Designing a minibinder against a Thalassospira Lrp/AsnC family regulator

The site on this Lrp/AsnC family transcriptional regulator from Thalassospira posed a mixed chemical problem. A helix, a loop and a strand placed acidic side chains and backbone polar groups beside methionine, tyrosines and an arginine. Covering nonpolar surface generally pays, but a polar group stripped of its water needs a replacement partner.

Target sequence: MIVKTVAVVDPALVGRPLKAVINLEFHRHGNQYRQDFITKTRQLAAVRQCYIVTGEVTGVLILHMQDMAEYTALCETLFDADENIVWYRTYIVTETLKDEAVIGV

Starting binder, 86 residues: PSPQDIRDLRKFLKKRIDADILARFSDDVLRQIFRAAERGDHAEIKRLLREASGGLLSEASVFLHSVNLVAYAERVARRKAAAANN

Co-folded model of the target and the binder:
Amino acid sequence: MIVKTVAVVDPALVGRPLKAVINLEFHRHGNQYRQDFITKTRQLAAVRQCYIVTGEVTGVLILHMQDMAEYTALCETLFDADENIVWYRTYIVTETLKDEAVIGV
Amino acid sequence: PSPQDIRDLRKFLKKRIDADILARFSDDVLRQIFRAAERGDHAEIKRLLREASGGLLSEASVFLHSVNLVAYAERVARRKAAAANN
């Protein structure tokens, strides 16, 4: 049974060639302290994945954007305005070695 | 830029630059960075970041920060223009 059909497209071919990884730390932990962040990430098409992780950082985002202007605007909206985000670091992707959108079943 | 502008700039950088590195930036250096960012002078911003950080920021970080600082200065200018019209 097919639940839904989606097209897998190259982000560069649809005008979103800028890919970045964001590592961040929240001040207060737990979903009750980051609801605004969760809502914003779900509403922003540029945010392709967002994870809460173990280790030295709290969260990891994968972003697909048109250019650096979209990046700076996203940082303002999503990170700079959120007082529960202690710090974040940006890693601009220079080469994608693997990126699979289809889940094998 | 006003003393408040420099305090706000420190807040902006605090999320992006390690605290030990940012502590090396005097208010005078931040004032110079802000003025360069208002002009869109990426080369001057990068020079100031390299010097003030004592080489502790990578070139990739210096580049990224220059882009962010120009966008930040534009945002501040828009907010001041909007406030003046109200």

All structures and binding changes here came from computational prediction, and none was measured.

In the starting model, binder Lys15 and Arg16 in helix 1, with Asp18 in the following loop, met the target from Phe79 to Arg89. Binder helix 5 laid Leu64, Val67, Ala71 and Arg75 along the target helix. Each mutant was compared with the parent, meaning the best design up to that point.

1. The swap p.Gln32Arg, in binder helix 3, left predicted affinity about the same. Neither glutamine nor arginine made lasting contact with the target, so the added charge apparently had no partner. The starting design remained the parent.

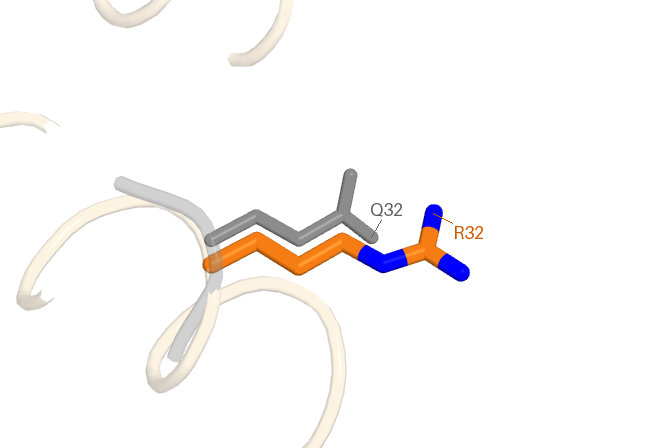
Binder swap p.Gln32Arg, with the old side chain gray and the new one orange; target residues, blue in other close-ups, are too distant to appear. Dashes in these pictures mark polar contacts in a single prediction; only those that persist from model to model count as bonds in the text.

2. With p.Phe12Tyr in helix 1, predicted affinity was lower. Phenylalanine had only grazed target Asp80, whereas tyrosine rested against it. The extra contact may have crowded an aspartate already paired with binder Arg16 and Arg75. The swap was dropped.

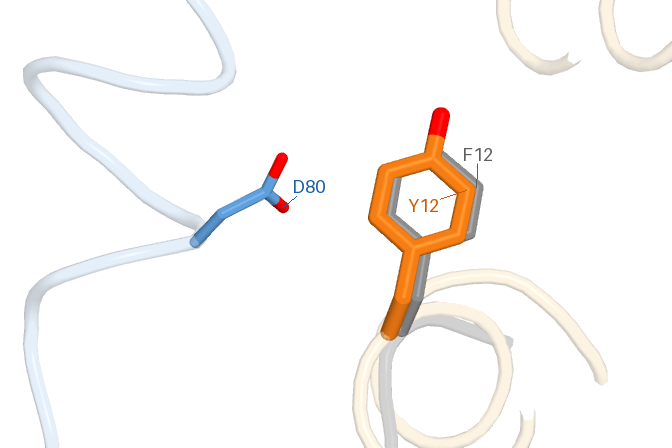
Binder swap p.Phe12Tyr beside target Asp80.

3. The calculation strongly disfavored p.Lys15Tyr in helix 1. Lysine had hydrogen-bonded to the backbone of target Phe79, Asp80, Asp82 and Ile85 and lain against Tyr88, while its own backbone bonded to Tyr88 and Arg89. The mutant could not be placed reliably and was discarded. An ammonium group can serve several carbonyl oxygens at once, which a bulky phenol probably could not imitate.

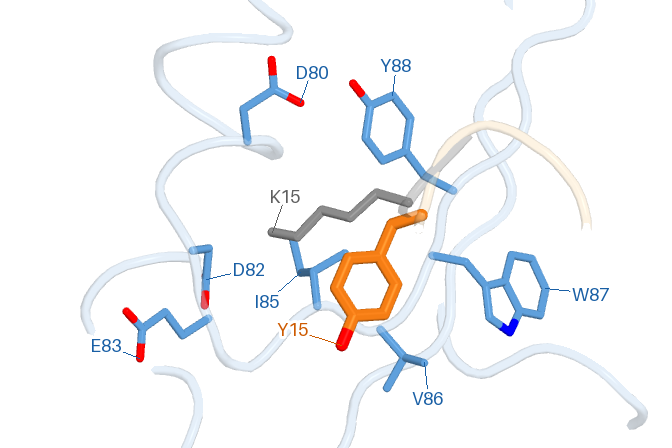
Binder swap p.Lys15Tyr laid onto the parent's pose, with target Asp80, Asp82, Ile85 and Tyr88 among the residues drawn.

4. Also in helix 1, p.Arg16Lys made little difference to predicted affinity. Lysine preserved arginine's salt bridge to target Asp80, along with the hydrogen bond and packing against Tyr88. Either long, positive side chain seemed adequate, and the parent kept arginine.

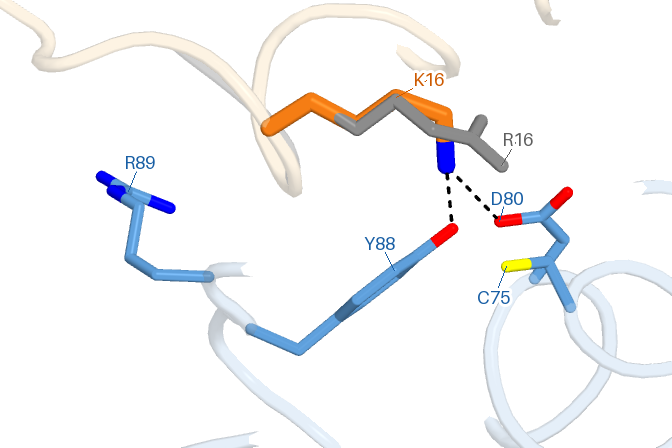
Binder swap p.Arg16Lys with target Cys75, Asp80, Tyr88 and Arg89.

5. Combining p.Phe12Trp and p.Arg16Ala was expected to hurt badly. Alanine removed the side chain that had engaged target Asp80 and Tyr88, while tryptophan added bulk where phenylalanine had skimmed Asp80. No dependable binding geometry emerged, and the loss could not be assigned to either swap. Neither was kept.

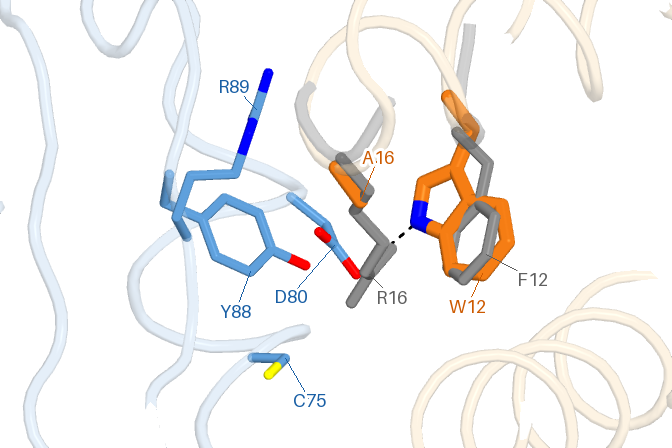
Binder swaps p.Phe12Trp and p.Arg16Ala near target Asp80 and Tyr88.

6. On its own, p.Arg16Asn lowered predicted affinity and was set aside. Asparagine is neutral and much shorter than arginine, so it plausibly failed to span the gap to target Asp80 and Tyr88. The mutant's placement was too uncertain to confirm that.

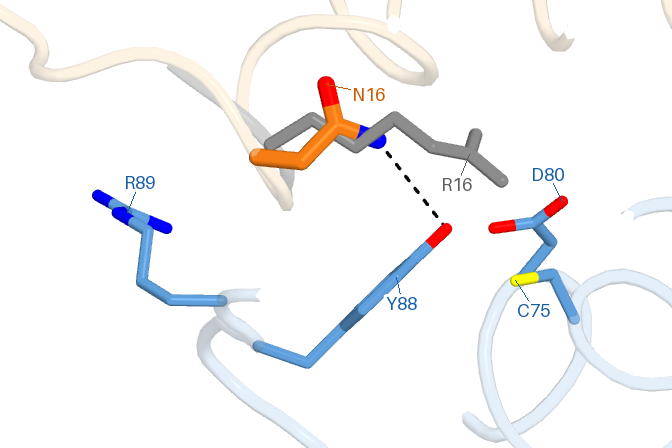
Binder swap p.Arg16Asn with target Asp80 and Tyr88 in view.

7. Predicted affinity was far lower for p.Lys15Glu together with p.Ile17Tyr, in the loop after helix 1. Glutamate cannot donate the hydrogen bonds that lysine had made to the target backbone, and its charge would oppose the carbonyl oxygens and nearby acids. Binder Ile17 had only brushed target Arg89, but the tyrosine could also have contributed. The model found no trustworthy arrangement, and the parent stood.

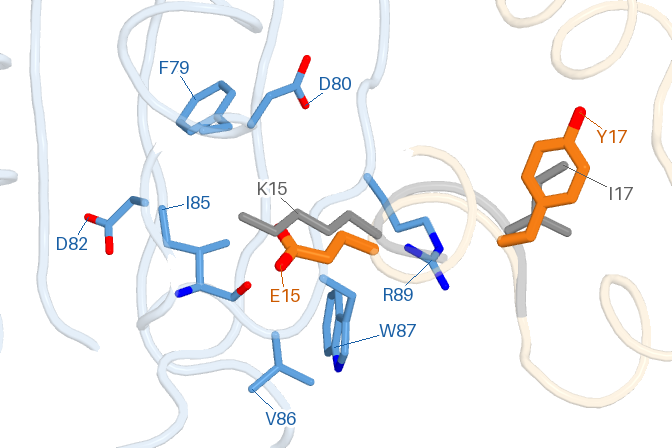
Binder swaps p.Lys15Glu and p.Ile17Tyr overlaid on the parent's pose, near target Phe79, Asp80, Asp82, Ile85 and Arg89.

8. In helix 5, p.Arg75Tyr was heavily disfavored by the calculation. Arginine had lain along target Glu76 and formed salt bridges with it and Asp80. The mutant's position was unresolved, but a neutral ring was presumably a poor substitute between those carboxylates. Arginine stayed.

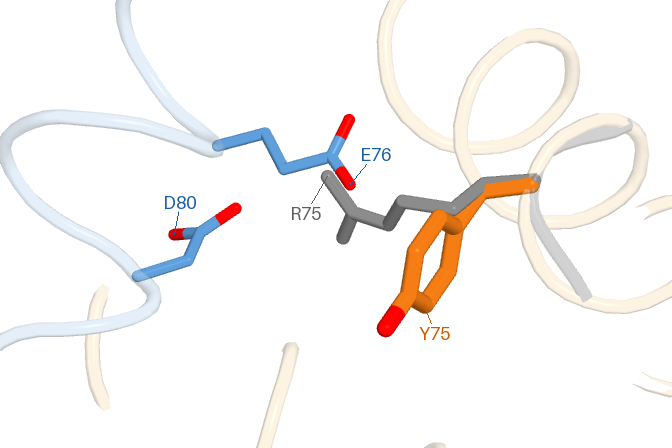
Binder swap p.Arg75Tyr superimposed on the parent's pose, with target Glu76 and Asp80.

9. The pair p.Glu38Gln in helix 3 and p.Ser61Gln in helix 5 gave higher predicted affinity. Neither position touched the target consistently before or after, so contacts did not explain the gain. Less negative charge against an acidic site was one possibility, and glutamine's greater helix propensity than serine was another. This mutant became the parent.

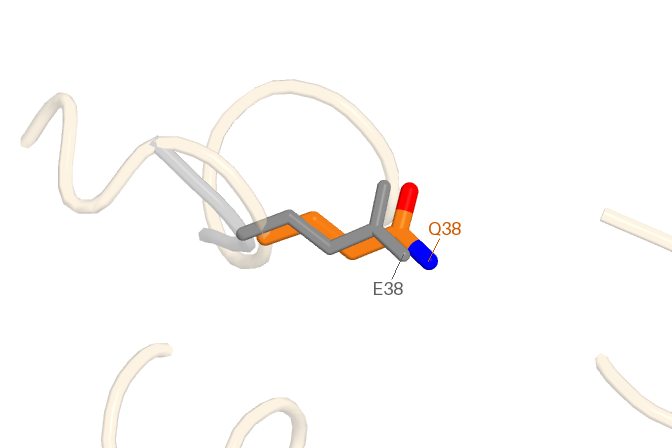
Binder swap p.Glu38Gln, with no target residue near enough to draw.

10. Together, p.Arg75Gln and p.Arg78Lys in helix 5 were expected to hurt. Binder Gln75 managed a hydrogen bond to target Glu76 in place of the salt bridges to Glu76 and Asp80. Binder Arg78 had also paired with Glu76, but lysine there made no persistent contact despite its charge. Weaker ion pairing was the likely cause, with each swap's share unknown. Both were dropped.

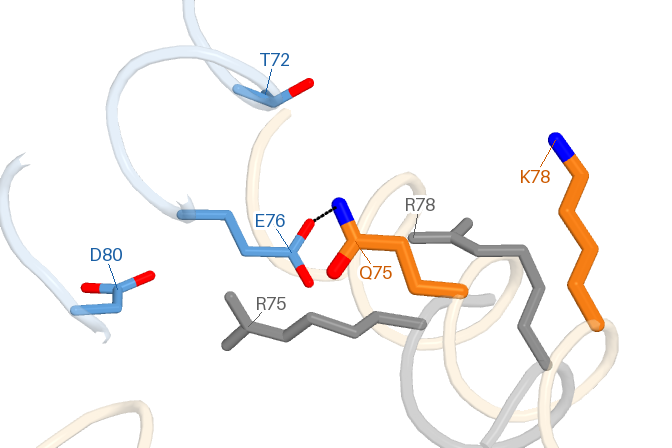
Binder swaps p.Arg75Gln and p.Arg78Lys with target Thr72, Glu76 and Asp80.

11. The calculation was essentially indifferent to p.Asp8Asn in helix 1, and it was not carried forward. Neither residue engaged the target steadily. This suggested that removing a negative charge from the binder was not automatically useful.

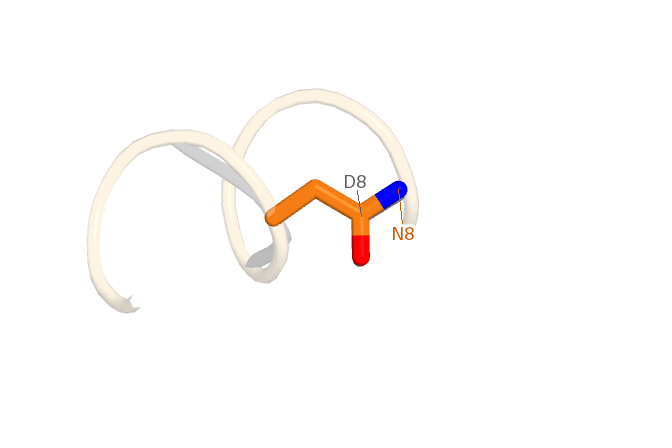
Binder swap p.Asp8Asn, with no target residue within drawing range.

12. The helix 5 swap p.Phe63Trp was favored by the calculation. Phenylalanine had made no sustained contact, but the larger indole reached target Met68, which binder Val67 already touched. Methionine's flexible thioether sits well against aromatic rings, so fuller nonpolar burial probably explained the gain. Trp63 joined the parent.

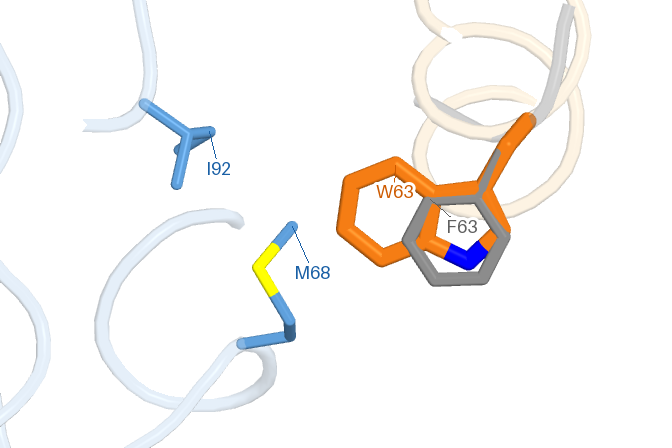
Binder swap p.Phe63Trp with target Met68 and Ile92.

13. Further along helix 5, p.Asn68Ser raised predicted affinity and was carried forward. Both residues made only glancing contact with target Tyr71 and Thr72, leaving no clear explanation. A smaller side chain may have fitted more easily between the helices.

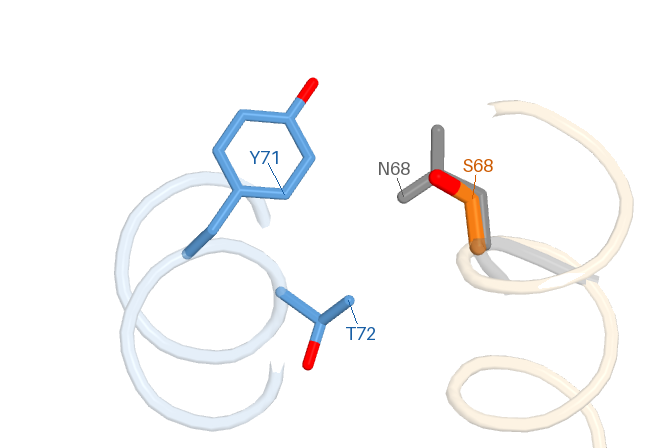
Binder swap p.Asn68Ser beside target Tyr71 and Thr72.

14. Predicted affinity fell sharply with p.Leu64Glu in helix 5. Leucine had nestled against target Tyr71 and Thr90. Glutamate still touched Tyr71 and even hydrogen-bonded to it, but the Thr90 contact disappeared, as did the salt bridge from binder Arg16 to target Asp80. The new bond probably could not repay the cost of partly burying a carboxylate. Leucine was retained.

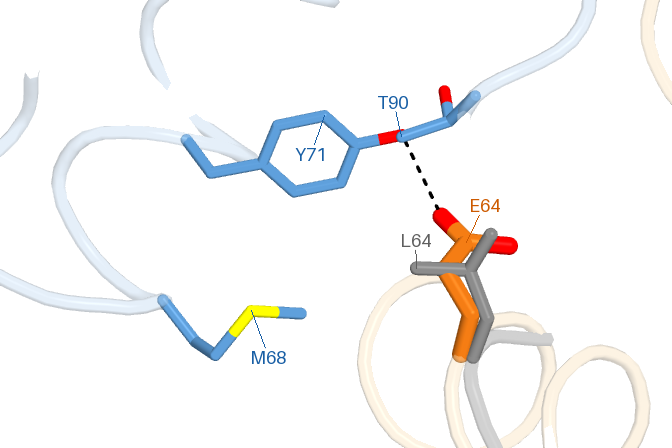
Binder swap p.Leu64Glu with target Met68, Tyr71 and Thr90.

15. The mutant carrying p.Arg16Val and p.Arg78His was disfavored by the calculation. Valine kept nonpolar contact with target Tyr88 but lost the hydrogen bond to it and the salt bridge to Asp80. Histidine gave up the pairing with target Glu76. Either loss could have mattered, and the parent was unchanged.

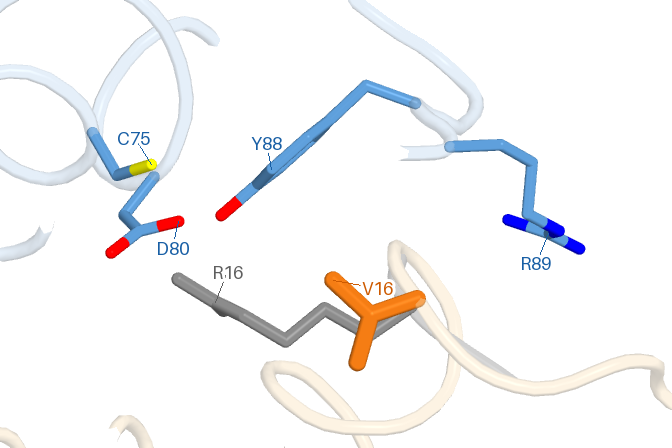
Binder swap p.Arg16Val near target Asp80 and Tyr88.

16. Pairing p.Arg16Gln with the reversion p.Gln38Glu left predicted affinity roughly level. Binder Gln16 lost the salt bridge to target Asp80 but preserved both packing and hydrogen bonding with Tyr88, while position 38 remained out of contact. That bridge therefore seemed dispensable here, although the swaps could have offset each other. Neither was adopted.

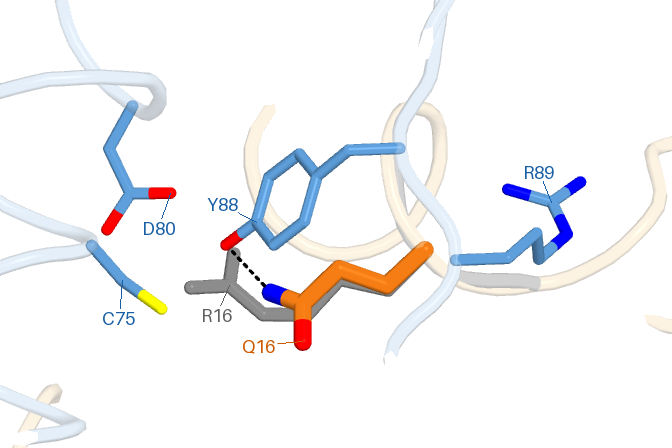
Binder swap p.Arg16Gln with target Cys75, Asp80, Tyr88 and Arg89.

17. By itself, p.Arg16Glu was expected to hurt severely. The contacts with target Tyr88 survived, but a negative charge now sat close to Asp80. Since the similarly shaped glutamine had been tolerated, repulsion was the likeliest reason. The parent kept arginine.

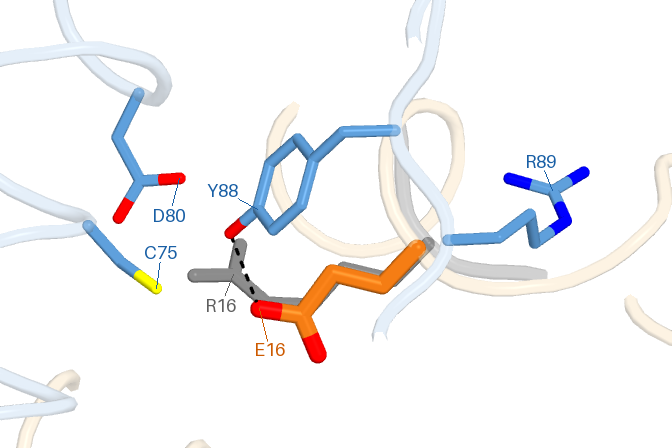
Binder swap p.Arg16Glu beside target Asp80 and Tyr88.

18. For p.Arg16His with p.Gln32Arg, predicted affinity was much lower, and both were rejected. Histidine kept the interactions with target Tyr88 and lost the Asp80 salt bridge, while binder Arg75 gained packing against Asp80. Binder Arg32 again found no partner and had been neutral in the starting design, which pointed toward histidine. Its contacts resembled glutamine's, however, so they did not account for so large a drop.

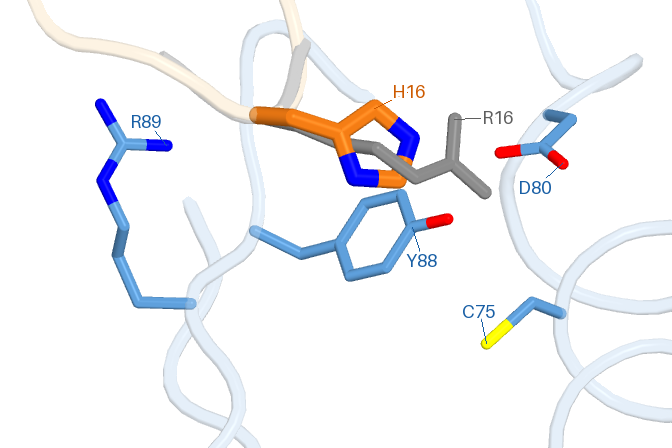
Binder swap p.Arg16His with target Cys75, Asp80, Tyr88 and Arg89.

The best design overall was mutant 13, carrying p.Glu38Gln, p.Ser61Gln, p.Phe63Trp and p.Asn68Ser. Its predicted affinity was far higher than that of the start, and its interface was modelled with confidence.

Final binder sequence: PSPQDIRDLRKFLKKRIDADILARFSDDVLRQIFRAAQRGDHAEIKRLLREASGGLLSEAQVWLHSVSLVAYAERVARRKAAAANN

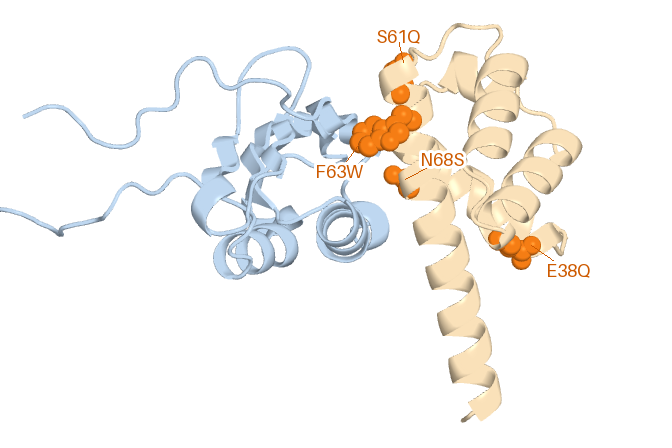
The whole final complex, with the target pale blue, the binder pale orange and side chains that differ from the start as orange spheres.

The predictions favored a binder that met this target's acidic patch with positive side chains. Binder Lys15 bonded to the target backbone around the loop, Arg75 bridged target Glu76 and Asp80, and binder Arg78 and Arg79 also paired with Glu76. Position 16 suited a long, flexible hydrogen-bond donor against target Tyr88: arginine, lysine or, in a double mutant, glutamine. Binder Asp18 paired with target Arg89, although neither Asp18 nor binder Arg79 was varied.

Along helix 5, the predictions favored nonpolar cover, with binder Leu64 against target Tyr71 and Thr90 and binder Trp63 against target Met68, supported by the binder's untested Val67 and Ala71. Serine was preferred to asparagine at 68, and the glutamines at 38 and 61 were favored as a pair. The binder changes to avoid, by the same calculations, were replacing Lys15 or Arg75, putting tyrosine at 12, using short or ring-shaped side chains at 16, and placing a carboxylate at 16 or 64.